The starting design is a 115-residue nanobody set against a putative transcriptional regulator from Abditibacterium utsteinense, meeting a mostly helical surface with both its CDR loops and its framework. All structures and binding effects described here come from prediction, not from laboratory tests.

Target sequence: MTWMIRTKFEELRLKKLRDVGVTRLPLQQIAKETGLSFTTLQRLSAETNTRVDYATLDVLCRYFDCTVCELLQYVPNNQE

Starting design: QVQLQESGGGLVQAGGSLRLSCAASGSISSRASMTWYRQAPGKQREWVATMNFYGRPNYASSVEGRFTLSRDNAKNTVYLQMNSLKPEDTAVYYCNLKQRGKYYWGQGTQVTVSS

Here is the predicted structure of the unmutated complex.
Amino acid sequence: MTWMIRTKFEELRLKKLRDVGVTRLPLQQIAKETGLSFTTLQRLSAETNTRVDYATLDVLCRYFDCTVCELLQYVPNNQE
Amino acid sequence: QVQLQESGGGLVQAGGSLRLSCAASGSISSRASMTWYRQAPGKQREWVATMNFYGRPNYASSVEGRFTLSRDNAKNTVYLQMNSLKPEDTAVYYCNLKQRGKYYWGQGTQVTVSS
Repeated sequence: MTWMIRTKFEELRLKKLRDVGVTRLPLQQIAKETGLSFTTLQRLSAETNTRVDYATLDVLCRYFDCTVCELLQYVPNNQE
Repeated sequence: QVQLQESGGGLVQAGGSLRLSCAASGSISSRASMTWYRQAPGKQREWVATMNFYGRPNYASSVEGRFTLSRDNAKNTVYLQMNSLKPEDTAVYYCNLKQRGKYYWGQGTQVTVSS
């Protein structure tokens, strides 16, 4: 895999789980709470998405109380 | 800051109803979300229902069709109407408020459903 952009969805999900003080935050709950489809969330969690809408970014940033830079990270290829 | 007070719990027969209240002291944002969780003895705290930041109610599948959220903004109170109660609904019910990036918990209210 040579993708240079990471989606830090799982890190944010685990942070929210800790901040709320619960042991589970399943994708179905997130889907219901955000209005995003379960399939969209599965792709974000597995980092198999190849694009993301601005509307999706807006909802996720509001849900996780984060900036776009905390959700998406450029990770340069460390090849020579 | 904000303090939450749950009320309305008690003992009820299976098939009965209870209405839980979560009253907030202090200012509540119109974009705040209010979530009910419950915890039965020996189990993890589980999600029940959320009034999300769009103001729409959402429910766990185990309670959908039986429980209804509503809000009274004048009283800064969210209600959970619980109908057709079952023994498996027995738990301490907790209210959680999220606003301005912070979470607040109430003390919980006991709901006991006898068969």

Numbering runs sequentially along each chain, without an antibody scheme. The binder's framework residues Y37 and W105 cover the target's V20 and V22, while CDR2 lies along the target's K32 and E33 and reaches R62. In CDR3, Y103 meets the target's K16, D19 and V20, and K98 forms a salt bridge with its D65. Each round mutates the working design, the best so far, and is compared with it.

Round 1 changes N to A at position 58 and Y to W at position 103. The predicted effect is stronger binding, and this becomes the working design. In CDR2, A58 gives up a hydrogen bond to the target's K32 backbone but rests against both K32 and E33. In CDR3, the larger indole of W103 spans the target's K16, D19 and V20, hydrogen-bonding to D19 instead of K16. Either mutation could be responsible.

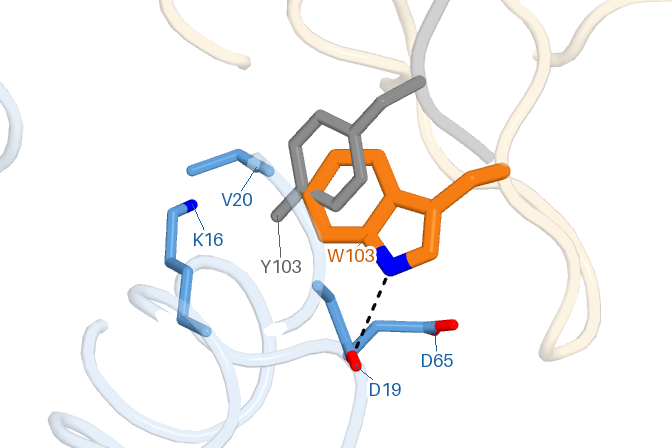
Y to W at position 103, with the old side chain gray, the new one orange, and target residues K16, D19, V20 and D65 blue. Throughout, dashed lines are the polar contacts of just the one model drawn; some don't hold up in repeat predictions, and the text doesn't count them.

Round 2, Y to F at position 54 in CDR2, is predicted to be binding-neutral and is not kept. Both rings lie against the target's V59, so the hydroxyl seems dispensable.

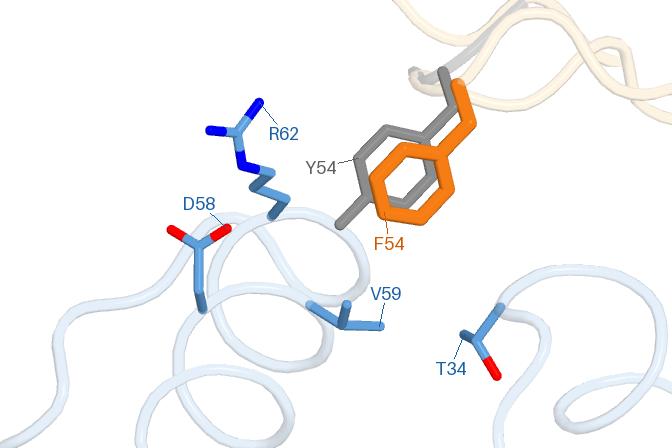
Y to F at position 54, with target residues T34, D58, V59 and R62.

When round 3 changes K to N at position 98, binding is expected to weaken sharply. The lysine lies against the target's D65, whereas the shorter asparagine only grazes its K16 and Y63. The binder's W103 also loses its hydrogen bond to the target's D19.

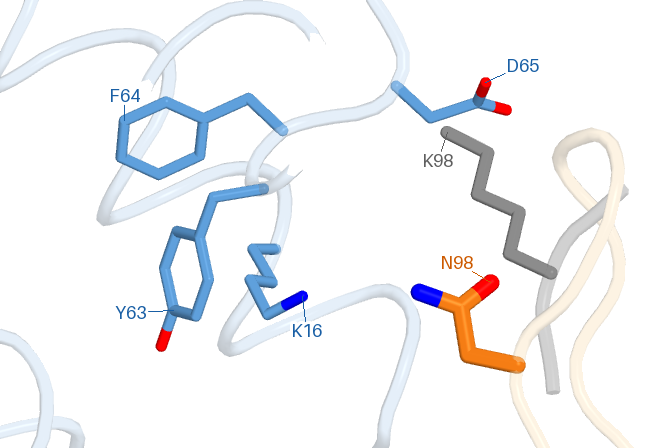
K to N at position 98, with target residues K16, Y63, F64 and D65.

Round 4's variant, K to I at position 98, is predicted to bind far less avidly than the working design. Isoleucine still touches the target's D65, so contact alone is insufficient. Both replacements suggest that a long, positive side chain suits this spot by the aspartate, despite the target's nearby K15.

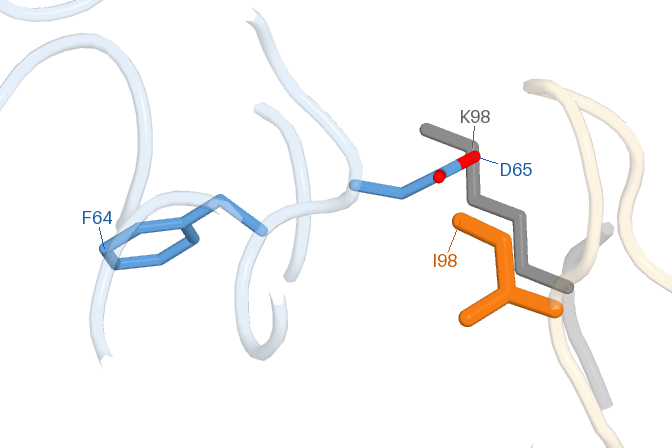
K to I at position 98, with target residues F64 and D65.

Judged against the working design, round 5's T to R at position 50 confers no real change in predicted binding and is set aside. In CDR2, threonine's hydrogen bond to the target's E33 becomes a salt bridge. The new charge sits near the target's K16, however, and the binder's N52 loses its bond to the E33 backbone, so gains and losses may cancel.

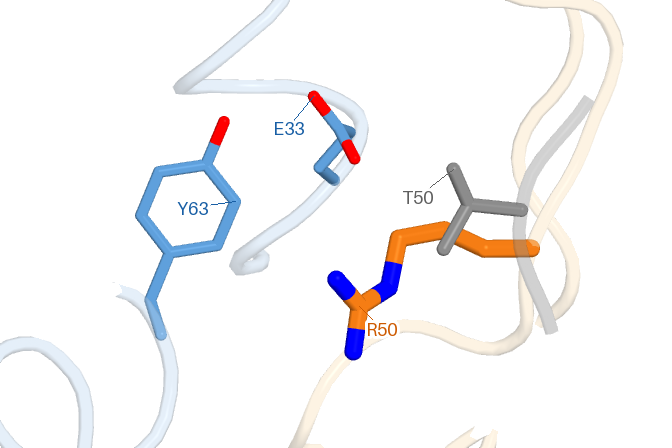
T to R at position 50, with target residues E33 and Y63.

Round 6 pairs N to Y at position 96 with R to L at position 100, which impairs modelled binding. In CDR3, tyrosine covers the target's V20 more fully than asparagine, while leucine loses arginine's faint contact with its D65. The framework's R45 also loses a hydrogen bond to the V20 backbone. The cost cannot be assigned to either mutation.

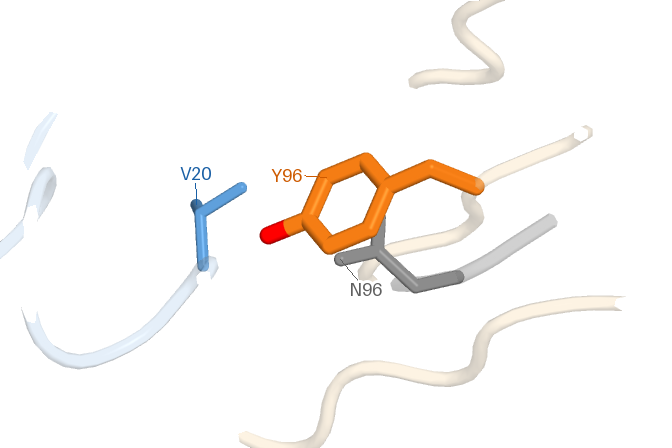
N to Y at position 96, with target residue V20.

Round 7 changes Y to M at position 54 and Y to L at position 59. The expected effect is that binding gets stronger, and both are carried forward. M54 gives up the contact with the target's V59, and L59 keeps the same backbone hydrogen bond to its K32. These CDR2 contacts do not explain the gain.

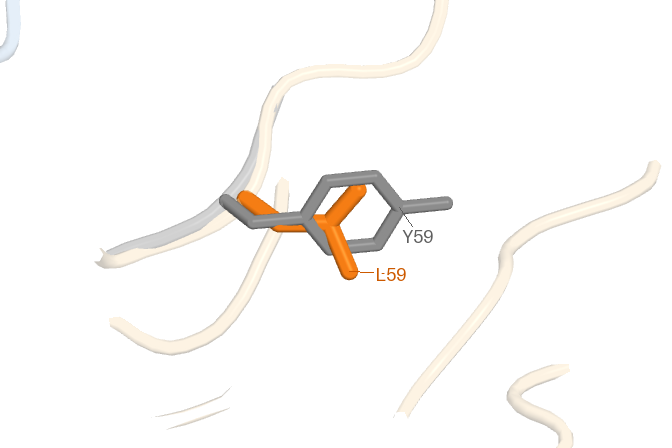
Y to L at position 59, with no target residue close enough to draw.

Round 8, R to E at position 31 with L to D at position 59, is a predicted loss for binding. In CDR1, the reversal removes a like-charge pairing with the target's R62, but glutamate scarcely reaches that arginine. D59 keeps the backbone bond to the target's K32, while the binder's R45 loses hold of the target's V20 and V22. Relieving an apparent repulsion does not guarantee a net gain.

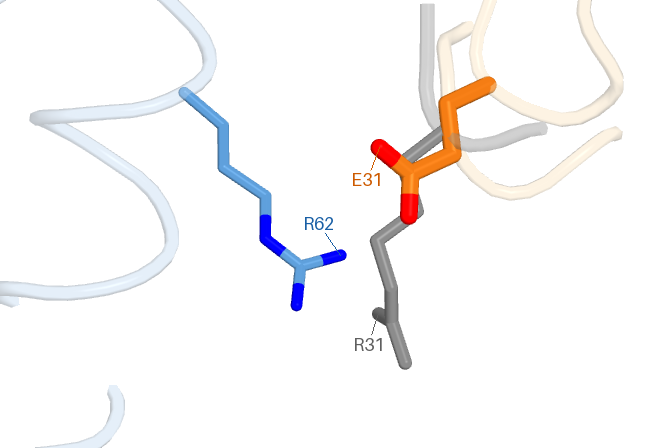
R to E at position 31, with target residue R62.

When round 9 changes R to H at position 100, binding is expected to persist much as before, and the arginine stays. Both residues hydrogen-bond to the target's D65 through their backbone, which plausibly explains the tolerance.

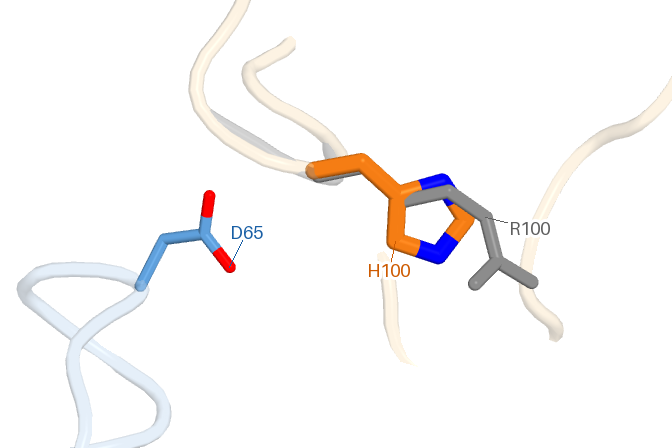
R to H at position 100, with target residue D65.

Round 10's variant, A to I at position 32, is predicted to bind more avidly than the working design, and it takes over that role. Neither side chain at this CDR1 position contacts the target steadily. Isoleucine might brace the loop, but the contacts offer no explanation.

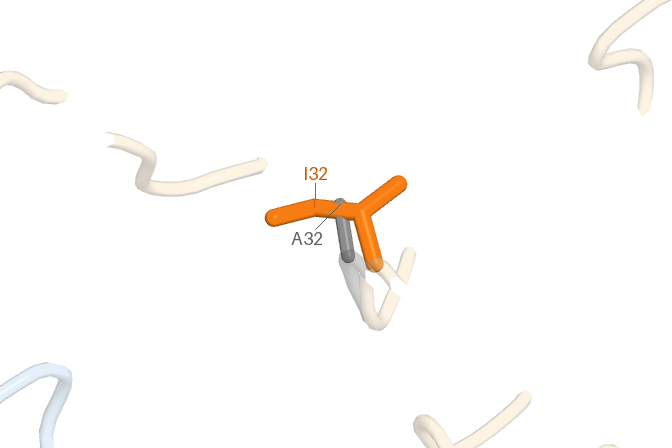
A to I at position 32, with no target residue close enough to draw.

Judged against the working design, round 11's R to G at position 31 with T to N at position 50 confers diminished predicted binding. Glycine leaves the target's R62 behind, and asparagine touches its E33 without threonine's hydrogen bond. That lost bond may matter, as may glycine's added flexibility.

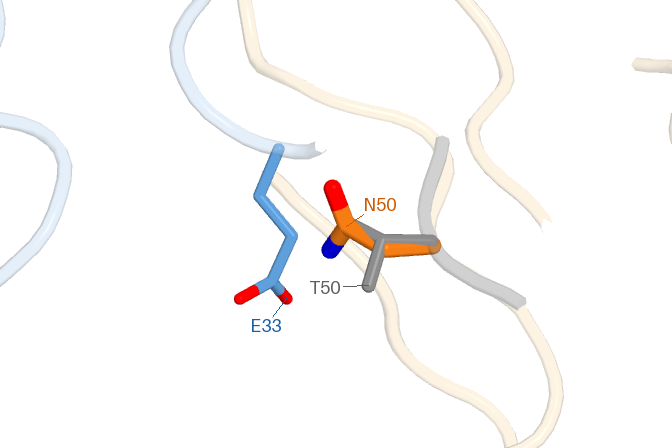
T to N at position 50, with target residue E33.

Round 12, T to D at position 35 with Q to Y at position 99, severely impairs computed binding. Where threonine brushed the target's E33, aspartate places a negative charge, which is likely repulsive. Tyrosine loses glutamine's light contact with the target's D65, and the neighboring K98 and R100 lose hydrogen bonds to the target's F64 and D65, respectively.

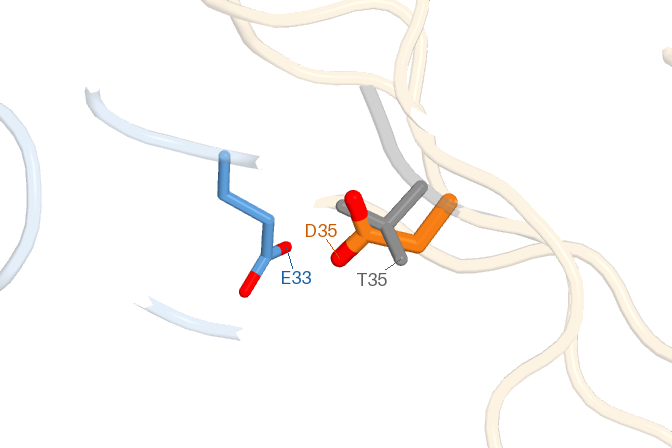
T to D at position 35, with target residue E33.

Round 13 changes F to L at position 53 and A to R at position 58. The predicted effect is much weaker binding. In the working design, F53 lies against the target's V59 and R62, and A58 against its K32 and E33. The variant cannot be placed reliably, so its contacts are unknown, although arginine beside K32 could bring crowding and repulsion.

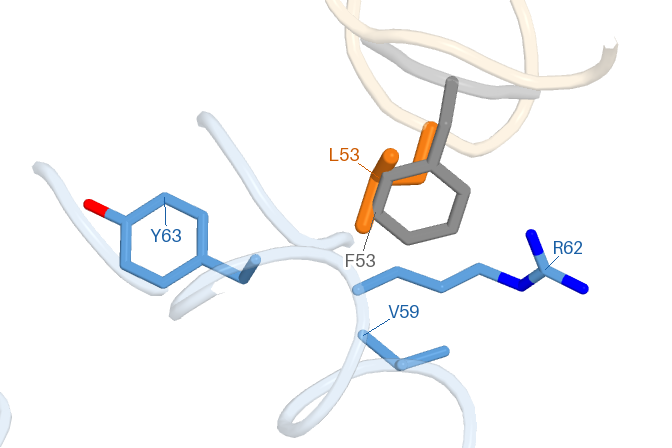
F to L at position 53, with target residues V59, R62 and Y63.

Round 14, R to G at position 31 with W to F at position 103, is a large predicted loss for binding. Glycine again makes no steady contact. Phenylalanine still meets the target's D19 and V20, but it loses K16 and lacks the indole NH that bonded to D19. This suggests that ring size and a donor matter, although the glycine may share the cost.

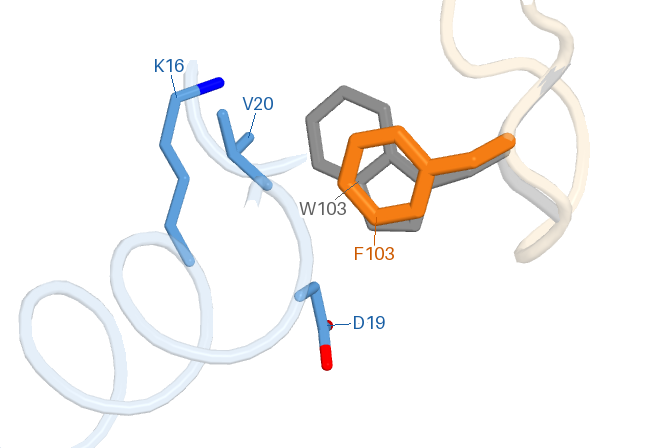
W to F at position 103, with target residues K16, D19 and V20.

When round 15 changes T to K at position 50, binding is expected to weaken greatly. Like arginine earlier, lysine forms a salt bridge with the target's E33, approaches its K16, and costs the binder's N52 its hydrogen bond. Here the binder's A58 also loses touch with E33. The contacts do not fully explain why lysine fares worse, and the working design has changed in between, but neither salt bridge improves on threonine.

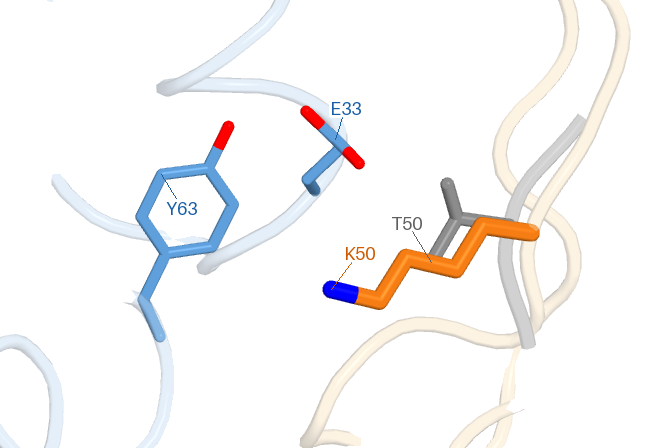
T to K at position 50, with target residues E33 and Y63.

Round 16's variant, N to G at position 52 with F to I at position 53, is predicted to bind less avidly than the working design. Glycine loses asparagine's hydrogen bond to the target's E33 backbone. Isoleucine retains the target's R62 but misses V59, which the broader ring reached. Either loss could loosen CDR2.

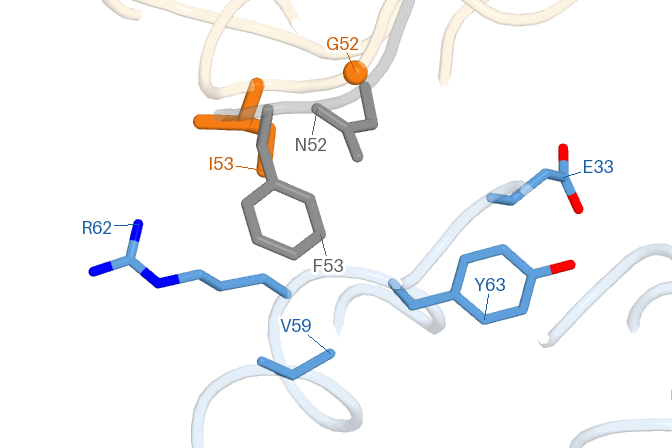
N to G at position 52 and F to I at position 53, with target residues E33, V59, R62 and Y63.

Judged against the working design, round 17's N to S at position 52 with W to T at position 103 confers greatly diminished predicted binding. Serine only skims the target's E33, and threonine only skims its D19. Both seem too short to replace what is lost, and a new salt bridge from the binder's K98 to D19 does not make up for it.

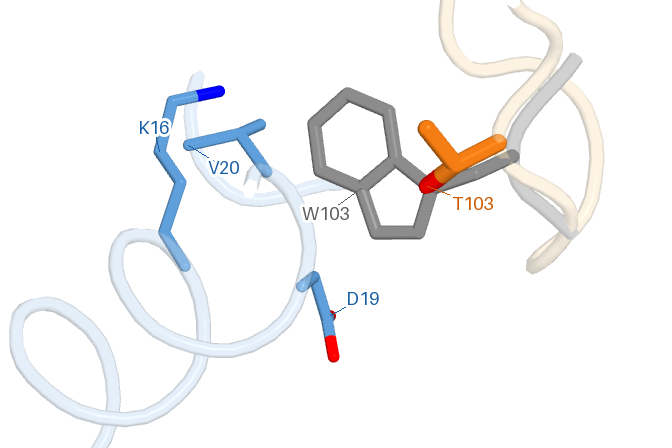
W to T at position 103, with target residues K16, D19 and V20.

Round 18, N to H at position 52 with L to E at position 59, badly impairs modelled binding. Histidine leans on the target's T34 instead of bonding to the E33 backbone. Glutamate keeps the backbone bond to the target's K32, but the framework's S61 and E64 lose their hydrogen bond and salt bridge to that lysine. An extra acid nearby may disturb this arrangement.

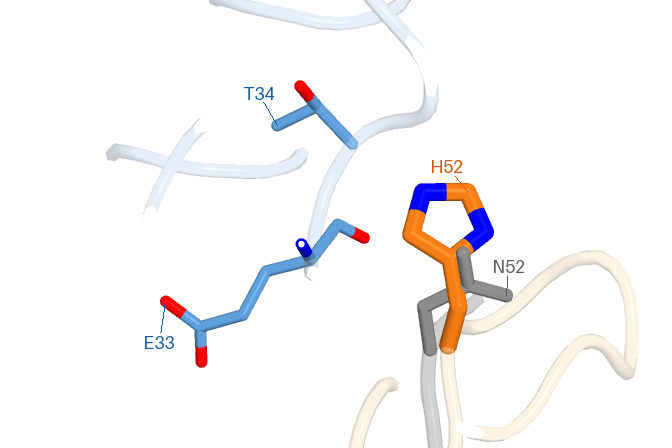
N to H at position 52, with target residues E33 and T34.

Round 19 changes N to G at position 52 and A to L at position 58. The expected effect is that binding gets far weaker. Glycine cannot supply asparagine's bond to the target's E33 backbone, and leucine may be too bulky where alanine meets the target's K32 and E33. No dependable binding position emerges, so these reasons are tentative.

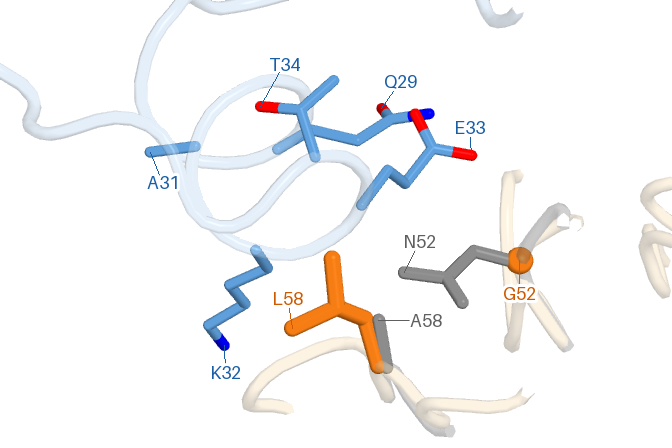
N to G at position 52 and A to L at position 58, laid onto the earlier design's pose, with target residues Q29, A31, K32, E33 and T34.

The best design overall comes from round 10 and carries I32, M54, A58, L59 and W103. It is predicted to bind far better than the start, with a confidently modelled interface.

Final design: QVQLQESGGGLVQAGGSLRLSCAASGSISSRISMTWYRQAPGKQREWVATMNFMGRPALASSVEGRFTLSRDNAKNTVYLQMNSLKPEDTAVYYCNLKQRGKWYWGQGTQVTVSS

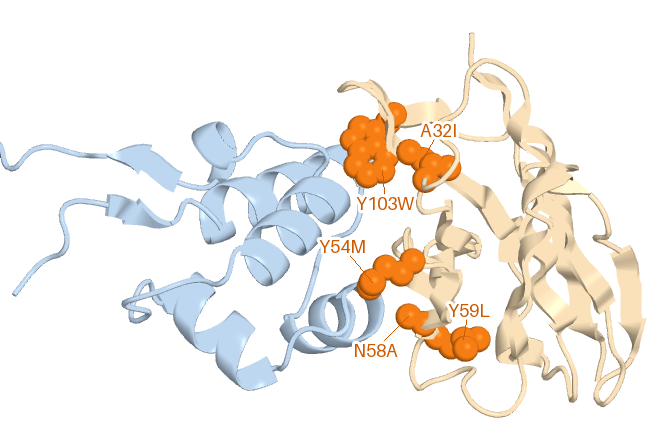
The final complex, with the target pale blue, the binder pale orange, and side chains that differ from the start as orange spheres.

The predictions favor a binder that covers the target's V20 and V22 with framework residues Y37, R45 and W105, and offers a large ring with a hydrogen-bond donor, W103, to the target's K16, D19 and V20. Beside the target's D65, they favor lysine at position 98, with backbone hydrogen bonds from positions 100 and 101.

Around the target's K32 and E33, they favor compact polar T50 and N52, a small A58, and undisturbed framework contacts from W47, S61 and E64. An aromatic F53 suits the target's V59 and R62. The nonpolar I32, M54 and L59 accompany predicted gains without steady side-chain contacts to explain them.

The clearest changes to avoid are asparagine or isoleucine at position 98 and lysine at position 50. On the less certain evidence of paired mutations, the predictions also discourage acids at positions 35 and 59, bulk at 58, smaller side chains at 53 and 103, and replacing the binder's R31 or N52.